# Substitutions in an antibody Fv against a Streptacidiphilus protein

The target was a nuclear transport factor 2 family protein from Streptacidiphilus, possibly a single domain of it.

Target sequence: MNSSPGHPPDTLLPTPVRRLLDAVDRGDSDAFAELFGTDGVVDDWGRVFVGREQVRDWSDREFLGLNGRLTVHRWSTQPPPVLIVTIGTDGGYNGPSTLTFTLSPDGEGIDRMAMTD

Starting Fv, with heavy chain (HC) and light chain (LC) each numbered sequentially: VH: QVQLVQSGAEVKKPGSSVKVSCKASGGSFSSNPISWVRQAPGQGLEWMGGIIPLIDTTNYAQKFQGRVTITADESTSTAYMELSSLRSEDTAVYYCARTRVGFDLGNALAIWGQGTMVTVSS VL: DIQMTQSPSTLSASVGDRVTITCRASQSGGNNLAWYQQKPGKAPKLLIYKASSLASGVPSRFSGSGSGTEFTLTISSLQPDDFATYYCQQFKGGLYTFGGGTKVEIK

Co-folded model of the target and the binder:
């Protein structure tokens, strides 16, 4: 498990995970949701949102629409990619999470982002 | 069912320290922040600080900075609060409490221990 | 430092009354505000989270409203079980801040 304040230094995260972090930094729910495929999933401790539209709506309601922020503490480049983060929002959830990513077969998108302990 | 069980009541002399334990059962220990809140007799609730075991992060209320130490032992699912240089004004019930996790949830303290009475008297 | 001003500090009411308690924060934490009920000798019990969401098992006569810096807890028809002390609490920047409490007494 690697660690760094803020973004991972010099460690190459898979492109869609890096783009997801960039979209979060900009507060861009459309860019965030675009990284997911038509069947791509956000799994919020078992609350599941399927497809780009539901992911965008969830982000607008509960994440980036609340000024959502991620601070990365630790990460793994071994499949599956994992980030240990603090999640910040204005009025929603604020606290730690483990983000686990399942990438699309071509490595260009996200099939699943799961938030767990 | 998530429960927080605290150590028993203590009587302490001024100038000493007290260490209260809070054992969690049910649910995950590592991701849920654990906070410590005290209440002097007849007084309101006062947040002292908390720990997030997953990221090894502690936060303390300014009033207690320098006197309180909050730690966690993941192997026993137990959090600890140690208050040093005790004074009679530290006589209170000390609670541990936990949040729930999920994007649709805030940071409310949903689960509370039973409380630990600490009496500081000469 | 955030301060929470809760009013009134004491409230006398009869069964059936509508009870309103207010809480003002010195800085906005958005809607990340909670309300707790506490009876003597017992730990606080969560009533409301995120300003207006009812916690599991809490009777529907309890409601919360407000946002930003001004918040209200309402009991629509006070029941005997509701005579207790109520606290608001804000979360902001990793810190919890409680209001001073409102004791609801039988009249």
């Amino acid at each position: 498990m690697n660690s760094s304040p803020g973004h991972p230094p010099d460690t190459l995260l898979p492109t869609p995970v890096r783009r997801l972090l960039d979209a979060v930094d900009r507060g861009d729910s459309d860019a965030f949701a675009e990284l997911f495929g038509t069947d791509g999933v956000v799994d919020d401790w078992g609350r599941v949102f399927v497809g780009r539209e539901q992911v965008r709506d969830w982000s607008d309601r509960e994440f980036l629409g609340l000024n959502g922020r991620l601070t990365v503490h630790r990460w793994s480049t071994q499949p599956p990619p994992v980030l240990i983060v603090t999640i910040g929002t204005d009025g929603g959830y604020n606290g730690p999470s483990t983000l686990t990513f399942t990438l699309s077969p071509d490595g260009e998108g996200i099939d699943r982002m799961a938030m767990t302990d | 069912q998530v429960q927080l069980v605290q150590s028993g009541a203590e009587v302490k002399k001024p100038g000493s320290s007290v260490k209260v334990s809070c054992k969690a059962s049910g649910g995950s220990f590592s991701s849920n922040p654990i906070s410590w809140v005290r209440q002097a007799p007849g007084q309101g609730l006062e947040w002292m600080g908390g720990i997030i075991p997953l990221i090894d992060t502690t936060n303390y209320a300014q009033k207690f900075q320098g006197r309180v130490t909050i730690t966690a032992d993941e192997s026993t699912s137990t959090a600890y609060m140690e208050l040093s240089s005790l004074r009679s004004e530290d006589t209170a019930v000390y609670y541990c409490a936990r949040t729930r996790v999920g994007f649709d949830l805030g940071n409310a303290l949903a689960i509370w221990g039973q409380g630990t009475m600490v009496t500081v008297s000469s | 430092d955030i301060q929470m001003t809760q009013s009134p500090s004491t409230l006398s009411a009869s069964v059936g009354d509508r009870v309103t308690i207010t809480c003002r924060a010195s800085q906005s934490g958005g809607n990340n505000l909670a309300w707790y009920q506490q009876k003597p000798g017992k730990a606080p019990k969560l009533l409301i989270y995120k300003a207006s969401s009812l916690a599991s098992g809490v009777p529907s006569r309890f409601s919360g409203s407000g946002s930003g810096t001004e918040f209200t807890l309402t009991i629509s028809s006070l029941q005997p079980d509701d005579f207790a002390t109520y606290y608001c609490q804000q979360f902001k920047g990793g810190l919890y801040t409680f209001g001073g409490g409102t004791k609801v007494e039988i009249k």

Every structure and binding effect described here was predicted by computation, and none was measured.

## LC CDR1 and the pocket around target W58

Round 1 introduced LC N31L, replacing an asparagine that only grazed target G91. In the presence of this substitution, predicted binding appeared unaffected. The leucine made the same glancing contact, suggesting that side-chain chemistry mattered little there. The starting design remained the running best.

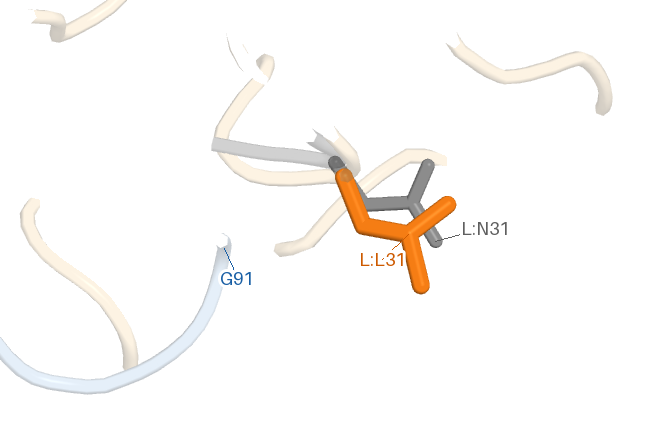
LC N31L beside target G91, with the old side chain in gray, the new one in orange and the target in blue. Each close-up shows one of several predicted models, with close polar atoms joined by dashes; the text goes by what most predictions agree on, which may be fewer bonds.

Round 2 combined LC N31L with HC F103M. The CDR3 phenylalanine had occupied a largely hydrophobic pocket formed by target D44, W45, W58, E62, F63, I87 and M115, with a backbone hydrogen bond to D44. Judged against the running best, the variant's predicted hold on the target was firmer, and both substitutions were carried forward. Methionine kept the hydrogen bond and exchanged contact with target W45 for Y93, while the hydrogen bond to target D117 passed from HC S31 to S30. Because LC N31L alone had been neutral, the gain probably came from methionine, whose flexible chain may have fitted the pocket more easily than a rigid ring.

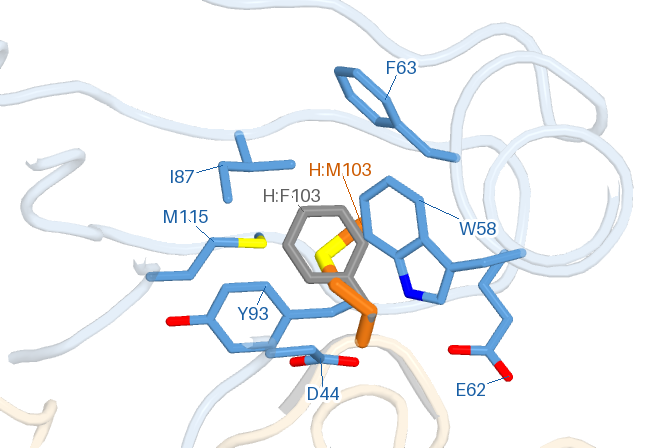
HC F103M among target D44, W58, E62, F63, I87, Y93 and M115.

## HC CDR2 and CDR3 around target P96 and W45

Round 3 introduced HC L54V, HC D104E and LC F91W. HC L54 had rested against target I84, P96 and S97 and hydrogen-bonded to R74 through its backbone. HC D104 had formed a salt bridge with target R47, close to the acidic D44 and E62, and LC F91 had touched target N94. Next to the running best, the variant was predicted to bind far worse, and it was discarded. Glutamate preserved the salt bridge and tryptophan still met N94, but valine retained only the backbone bond. Its shorter reach was a plausible cause, although the three effects could not be separated.

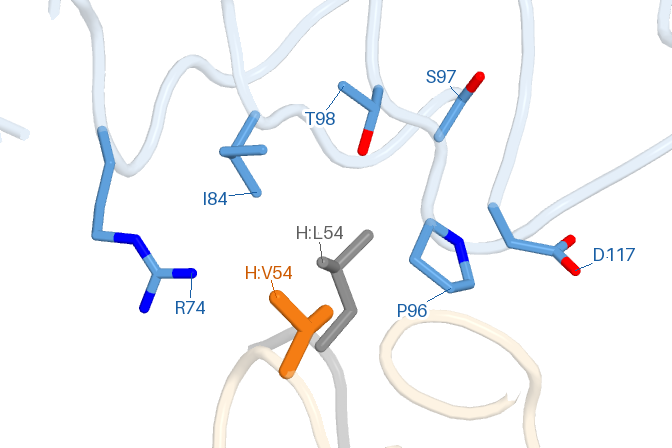
HC L54V with target R74, I84, P96, S97, T98 and D117.

Round 4 combined HC G102A, HC G106T and LC F91L. HC G102 had brushed target D44, W45 and Y93, HC G106 had brushed G92 and Y93, and LC F91 had lain against N94. With these substitutions, predicted binding appeared greatly diminished, and none was kept. The variant could not be placed reliably on the target. Glycine permits tight turns and close approach, so added side chains may have distorted HC CDR3, though the LC change could also have contributed.

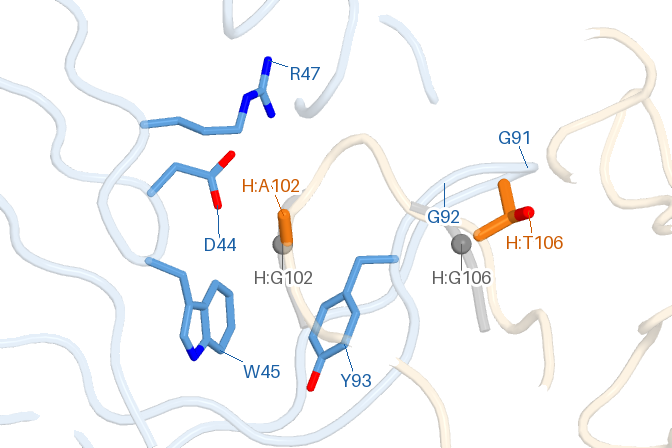
HC G102A and G106T near target D44, W45, R47, G91, G92 and Y93.

Round 5 tested HC S30A, P33T and L54E. The serine had hydrogen-bonded to target D117, the proline had touched P96, and the leucine had covered I84, P96 and S97. Compared with the running best, the variant's modelled hold was much looser, and it was set aside. None of the new residues made a stable contact, although HC S28 took up a bond to D117. Removing two nonpolar partners of P96 while bringing a charge to that patch probably displaced this side of the binder.

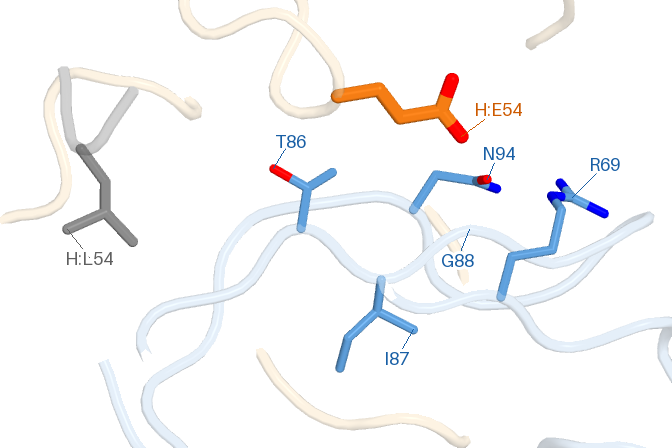
HC L54E with target R69, T86, I87, G88 and N94, the old binder being superimposed on the new pose.

Round 6 paired HC V101L with G102D. The valine had contacted target W45, and the glycine had lightly touched D44, W45 and Y93. Next to the running best, the variant was expected to bind far worse, and it was dropped. No dependable binding mode emerged. Aspartate added bulk and negative charge near target D44, making it the likelier cause, although it was not tested alone.

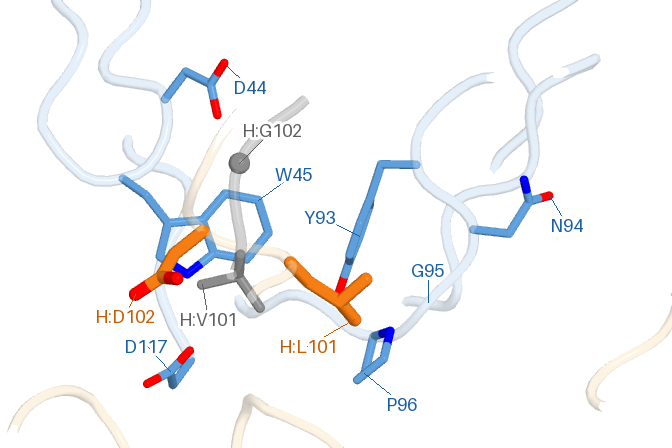
HC V101L and G102D, superimposed on the earlier design's pose, with target D44, W45, Y93, N94, G95, P96 and D117.

Round 7 made the single substitution HC I52E, at a CDR2 position that leaned on target P96. In its presence, predicted binding appeared enhanced, and the variant became the running best. Glutamate still touched P96, and HC I55 now reached that proline too. Removing a branched side chain may have let the loop settle closer. No new salt bridge appeared, so the contacts did not explain any benefit from the charge.

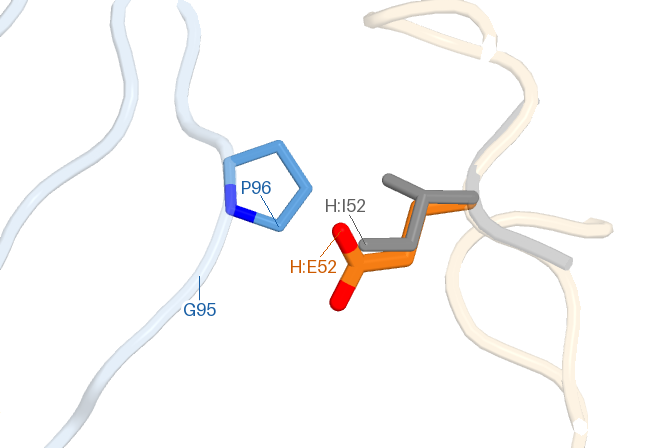
HC I52E beside target G95 and P96.

Round 8 introduced HC V101R, G102R and M103P. The valine had lain against target W45 and Y93, the glycine had skirted D44, W45 and Y93, and the methionine had filled the W58 pocket. Judged against the running best, the predicted hold was far looser, and the variant was not retained. HC R101 kept the valine's partners and R102 touched target G46, but proline lost both the pocket contacts and the bond to D44. Proline has no backbone NH and restricts conformation, so together with the bulky R102 it probably reshaped the loop.

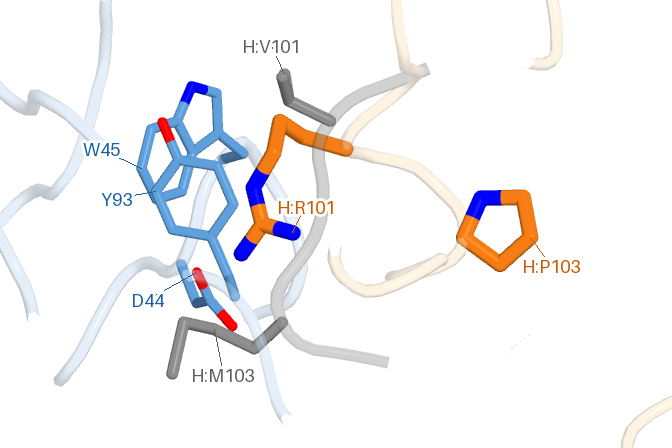
HC M103P and V101R with target D44, W45 and Y93, the old binder being superimposed on the new pose.

Round 9 paired HC L54I, at the leucine on target I84, P96 and S97, with HC R98I, at a CDR3 arginine lacking any persistent target contact. Relative to the running best, the variant was predicted to bind much worse, and it was discarded. HC I54 kept the backbone bond to target R74 but lost S97, and HC I55 withdrew from P96. Branching near the backbone may have suited this site poorly, as with valine, or HC R98 may have been supporting the shape of CDR3.

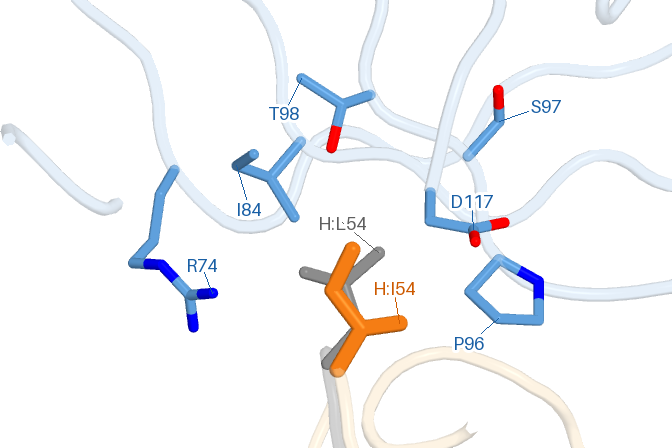
HC L54I with target R74, I84, P96, S97, T98 and D117.

## HC CDR3 beside target D44 and R47

Round 10 tested HC G102L alone, replacing the glycine that passed lightly over target D44, W45 and Y93. In the presence of leucine, predicted binding appeared sharply diminished, so glycine was retained. The new side chain contacted target W45 and R47, but these contacts brought no net benefit. Together with the earlier alanine, aspartate and arginine variants, this suggested that the loop needed glycine's small size or backbone freedom here.

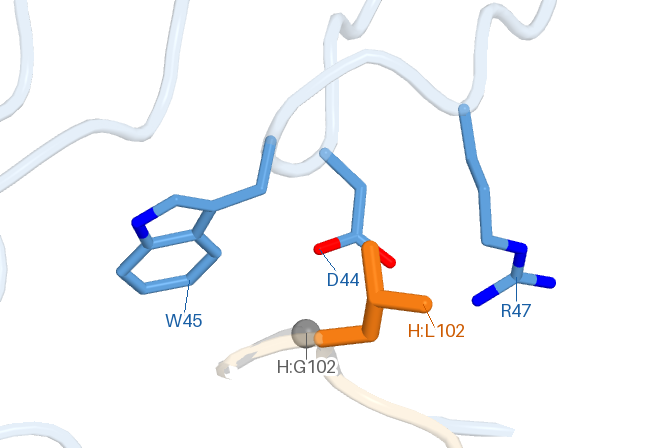
HC G102L beside target D44, W45 and R47.

Round 11 combined HC M103I, in the W58 pocket, with LC K50Q, at a CDR2 lysine that just reached target G91. Against the running best, the variant's computed hold was much looser, and neither substitution was kept. Glutamine gained a hydrogen bond to the G91 backbone, whereas isoleucine lost target F63 and M115. Its branched shape may have fitted the pocket awkwardly, but a cost from removing the lysine could not be excluded.

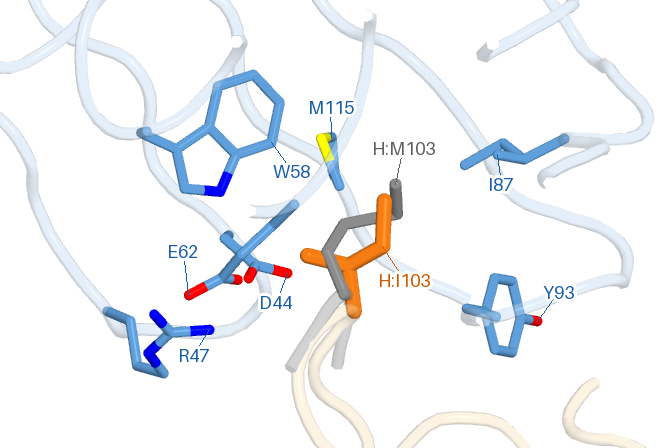
HC M103I among target D44, R47, W58, E62, I87, Y93 and M115.

Round 12 introduced HC S30H, V101M and M103A. The original residues had, respectively, hydrogen-bonded to target D117, contacted W45 and Y93, and filled the pocket. Next to the running best, the variant was predicted to bind about equally well, and it was not adopted. HC M101 kept both aromatic partners, but H30 and A103 made no lasting contacts, and HC D104 lost its salt bridge. A new backbone bond from HC G102 to target R47 and a contact between HC D104 and target E62 suggested a compensating rearrangement. Even so, the contacts did not fully explain why vacating the pocket cost so little.

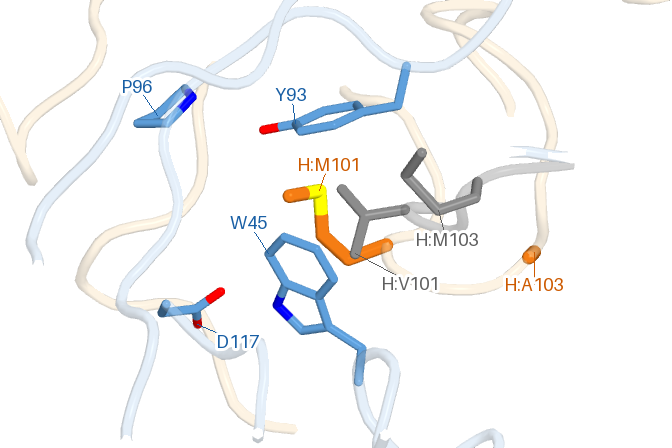
HC M103A and V101M with target W45, Y93, P96 and D117, the old binder being superimposed on the new pose.

Round 13 paired HC N32S, at a CDR1 residue in slight contact with target D117, with HC M103F, which restored the original pocket residue. With these substitutions, predicted binding appeared diminished, and the running best stood. Serine hydrogen-bonded to D117, HC R98 formed a salt bridge with it, and phenylalanine again touched target W45 in place of Y93. The decline was consistent with round 2's preference for methionine, although the serine's share was unknown.

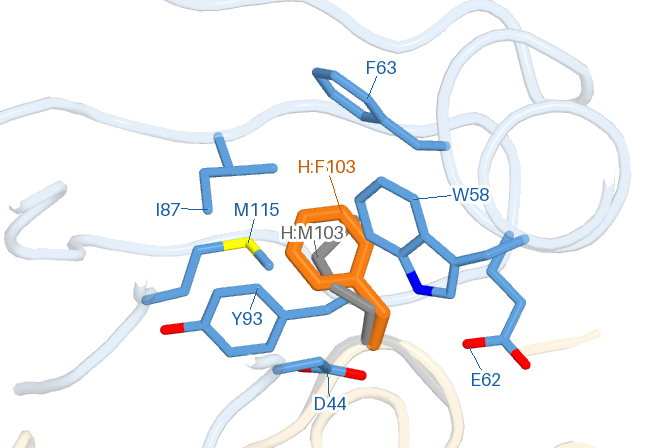
HC M103F among target D44, W58, E62, F63, I87, Y93 and M115.

Round 14 combined HC M103F in the pocket with HC V101G, removing the side chain that met target W45 and Y93. Judged against the running best, the predicted hold was neither clearly firmer nor looser, and the variant was not carried forward. Glycine only grazed W45, while phenylalanine made its earlier pocket contacts. HC N32 engaged target D117, and HC R98 again formed a salt bridge with it. These gains, or a more flexible loop, may have offset any cost of the ring.

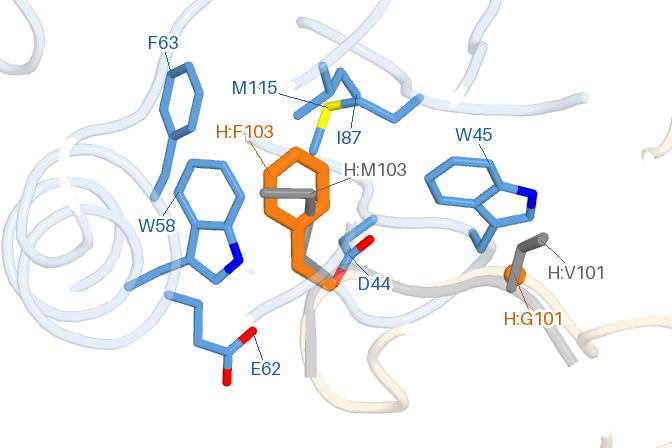
HC M103F and V101G with target D44, W45, W58, E62, F63, I87 and M115.

## The target loop from D90 to N94 and its surroundings

Round 15 introduced HC V101L, LC G30Y and LC A55E. The valine had contacted target W45 and Y93, whereas neither LC residue had consistently touched the target. Next to the running best, the variant was predicted to bind better, and all three substitutions were carried forward. Leucine kept both aromatic partners, HC M103 gained W45, and LC Y30 reached target D90. LC E55 stayed clear of the target, and LC N32 lost its contact with G91. Fuller coverage of W45 and the added tyrosine contact were both plausible causes, but neither was isolated. The result also pointed to HC G102D as the likely difficulty in round 6.

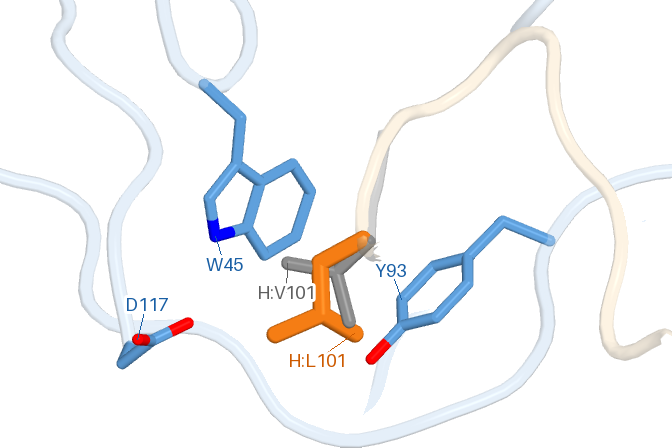
HC V101L with target W45, Y93 and D117.

Round 16 paired HC L54R with N107D. The leucine had bonded to target R74 through its backbone and contacted I84, P96, S97 and now D117, while the asparagine had hydrogen-bonded to the backbone of N94. In the presence of these substitutions, predicted binding appeared greatly diminished, and both were discarded. The complex could not be modelled with confidence. Arginine may have been too long and polar for the leucine's site, and aspartate lacked asparagine's ability to donate a side-chain hydrogen bond.

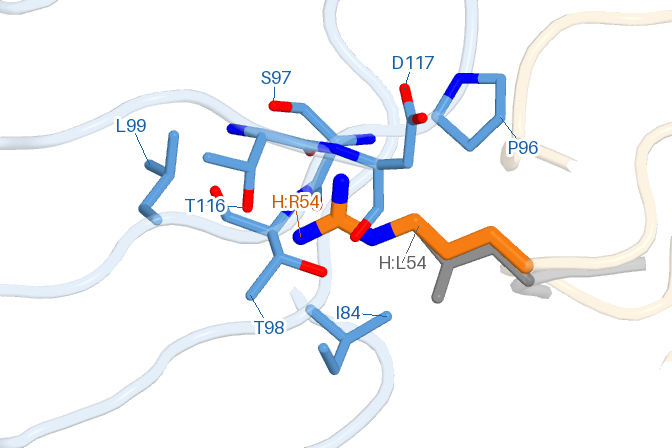
HC L54R, superimposed on the earlier design's pose, with target I84, P96, S97, T98, L99, T116 and D117.

Round 17 tested HC M103L, HC D104S and the reversion LC Y30G. The methionine had filled the pocket, the aspartate had paired with target R47 and bonded to E62 through its backbone, and the tyrosine had touched D90. Judged against the running best, the predicted hold was far looser, and the variant was dropped. Leucine stayed in the pocket with less contact at target D44 and none at W45, serine touched only E62, and the D90 contact disappeared. These losses probably added up, since the salt bridge had been dispensable in round 12.

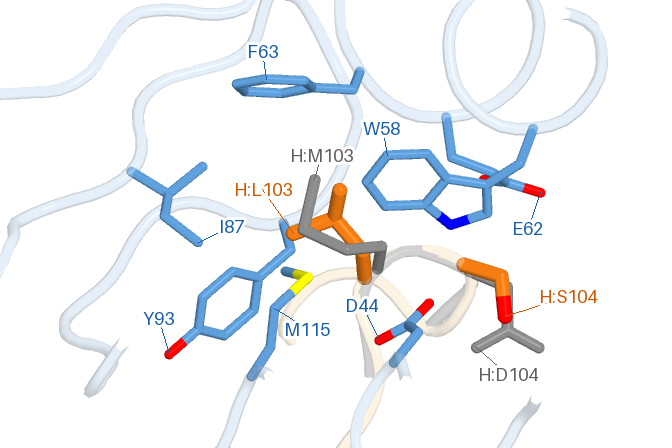
HC M103L and D104S with target D44, W58, E62, F63, I87, Y93 and M115.

## The complete interface

The best design overall came from round 15 and carried HC I52E, V101L and F103M with LC G30Y, N31L and A55E. It was predicted to bind far better than the starting Fv, through a confidently modelled interface.

Final sequence: VH: QVQLVQSGAEVKKPGSSVKVSCKASGGSFSSNPISWVRQAPGQGLEWMGGIEPLIDTTNYAQKFQGRVTITADESTSTAYMELSSLRSEDTAVYYCARTRLGMDLGNALAIWGQGTMVTVSS VL: DIQMTQSPSTLSASVGDRVTITCRASQSGYLNLAWYQQKPGKAPKLLIYKASSLESGVPSRFSGSGSGTEFTLTISSLQPDDFATYYCQQFKGGLYTFGGGTKVEIK

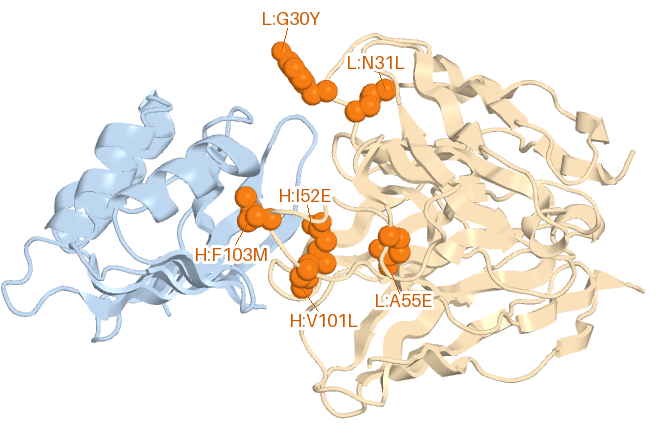
The final complex, with the target in pale blue, the binder in pale orange and side chains that differ from the start as orange spheres.

The predictions favored an HC CDR3 that placed a flexible, unbranched methionine at 103 in the target's W58 pocket, with a backbone bond to D44. Phenylalanine and alanine there matched it only alongside other changes. Glycine was strongly preferred at HC 102. HC 101 was more permissive, with leucine covering target W45 and Y93 in the best design. HC D104 paired with target R47 and HC N107 bonded to N94, though neither was tested alone.

Around target I84, P96 and S97, the predictions favored leucine at HC 54, supported by nonpolar HC P33 and I55, and glutamate over isoleucine at HC 52. Along the target loop from D90 to N94, the best design used aromatic LC Y30 and F91 and a hydrogen bond from LC N32 to the G92 backbone.

The predictions argued most clearly against a side chain at HC 102. On the weaker evidence of combined substitutions, they also disfavored proline, isoleucine or leucine at HC 103, and shorter, β-branched or charged residues at HC 54.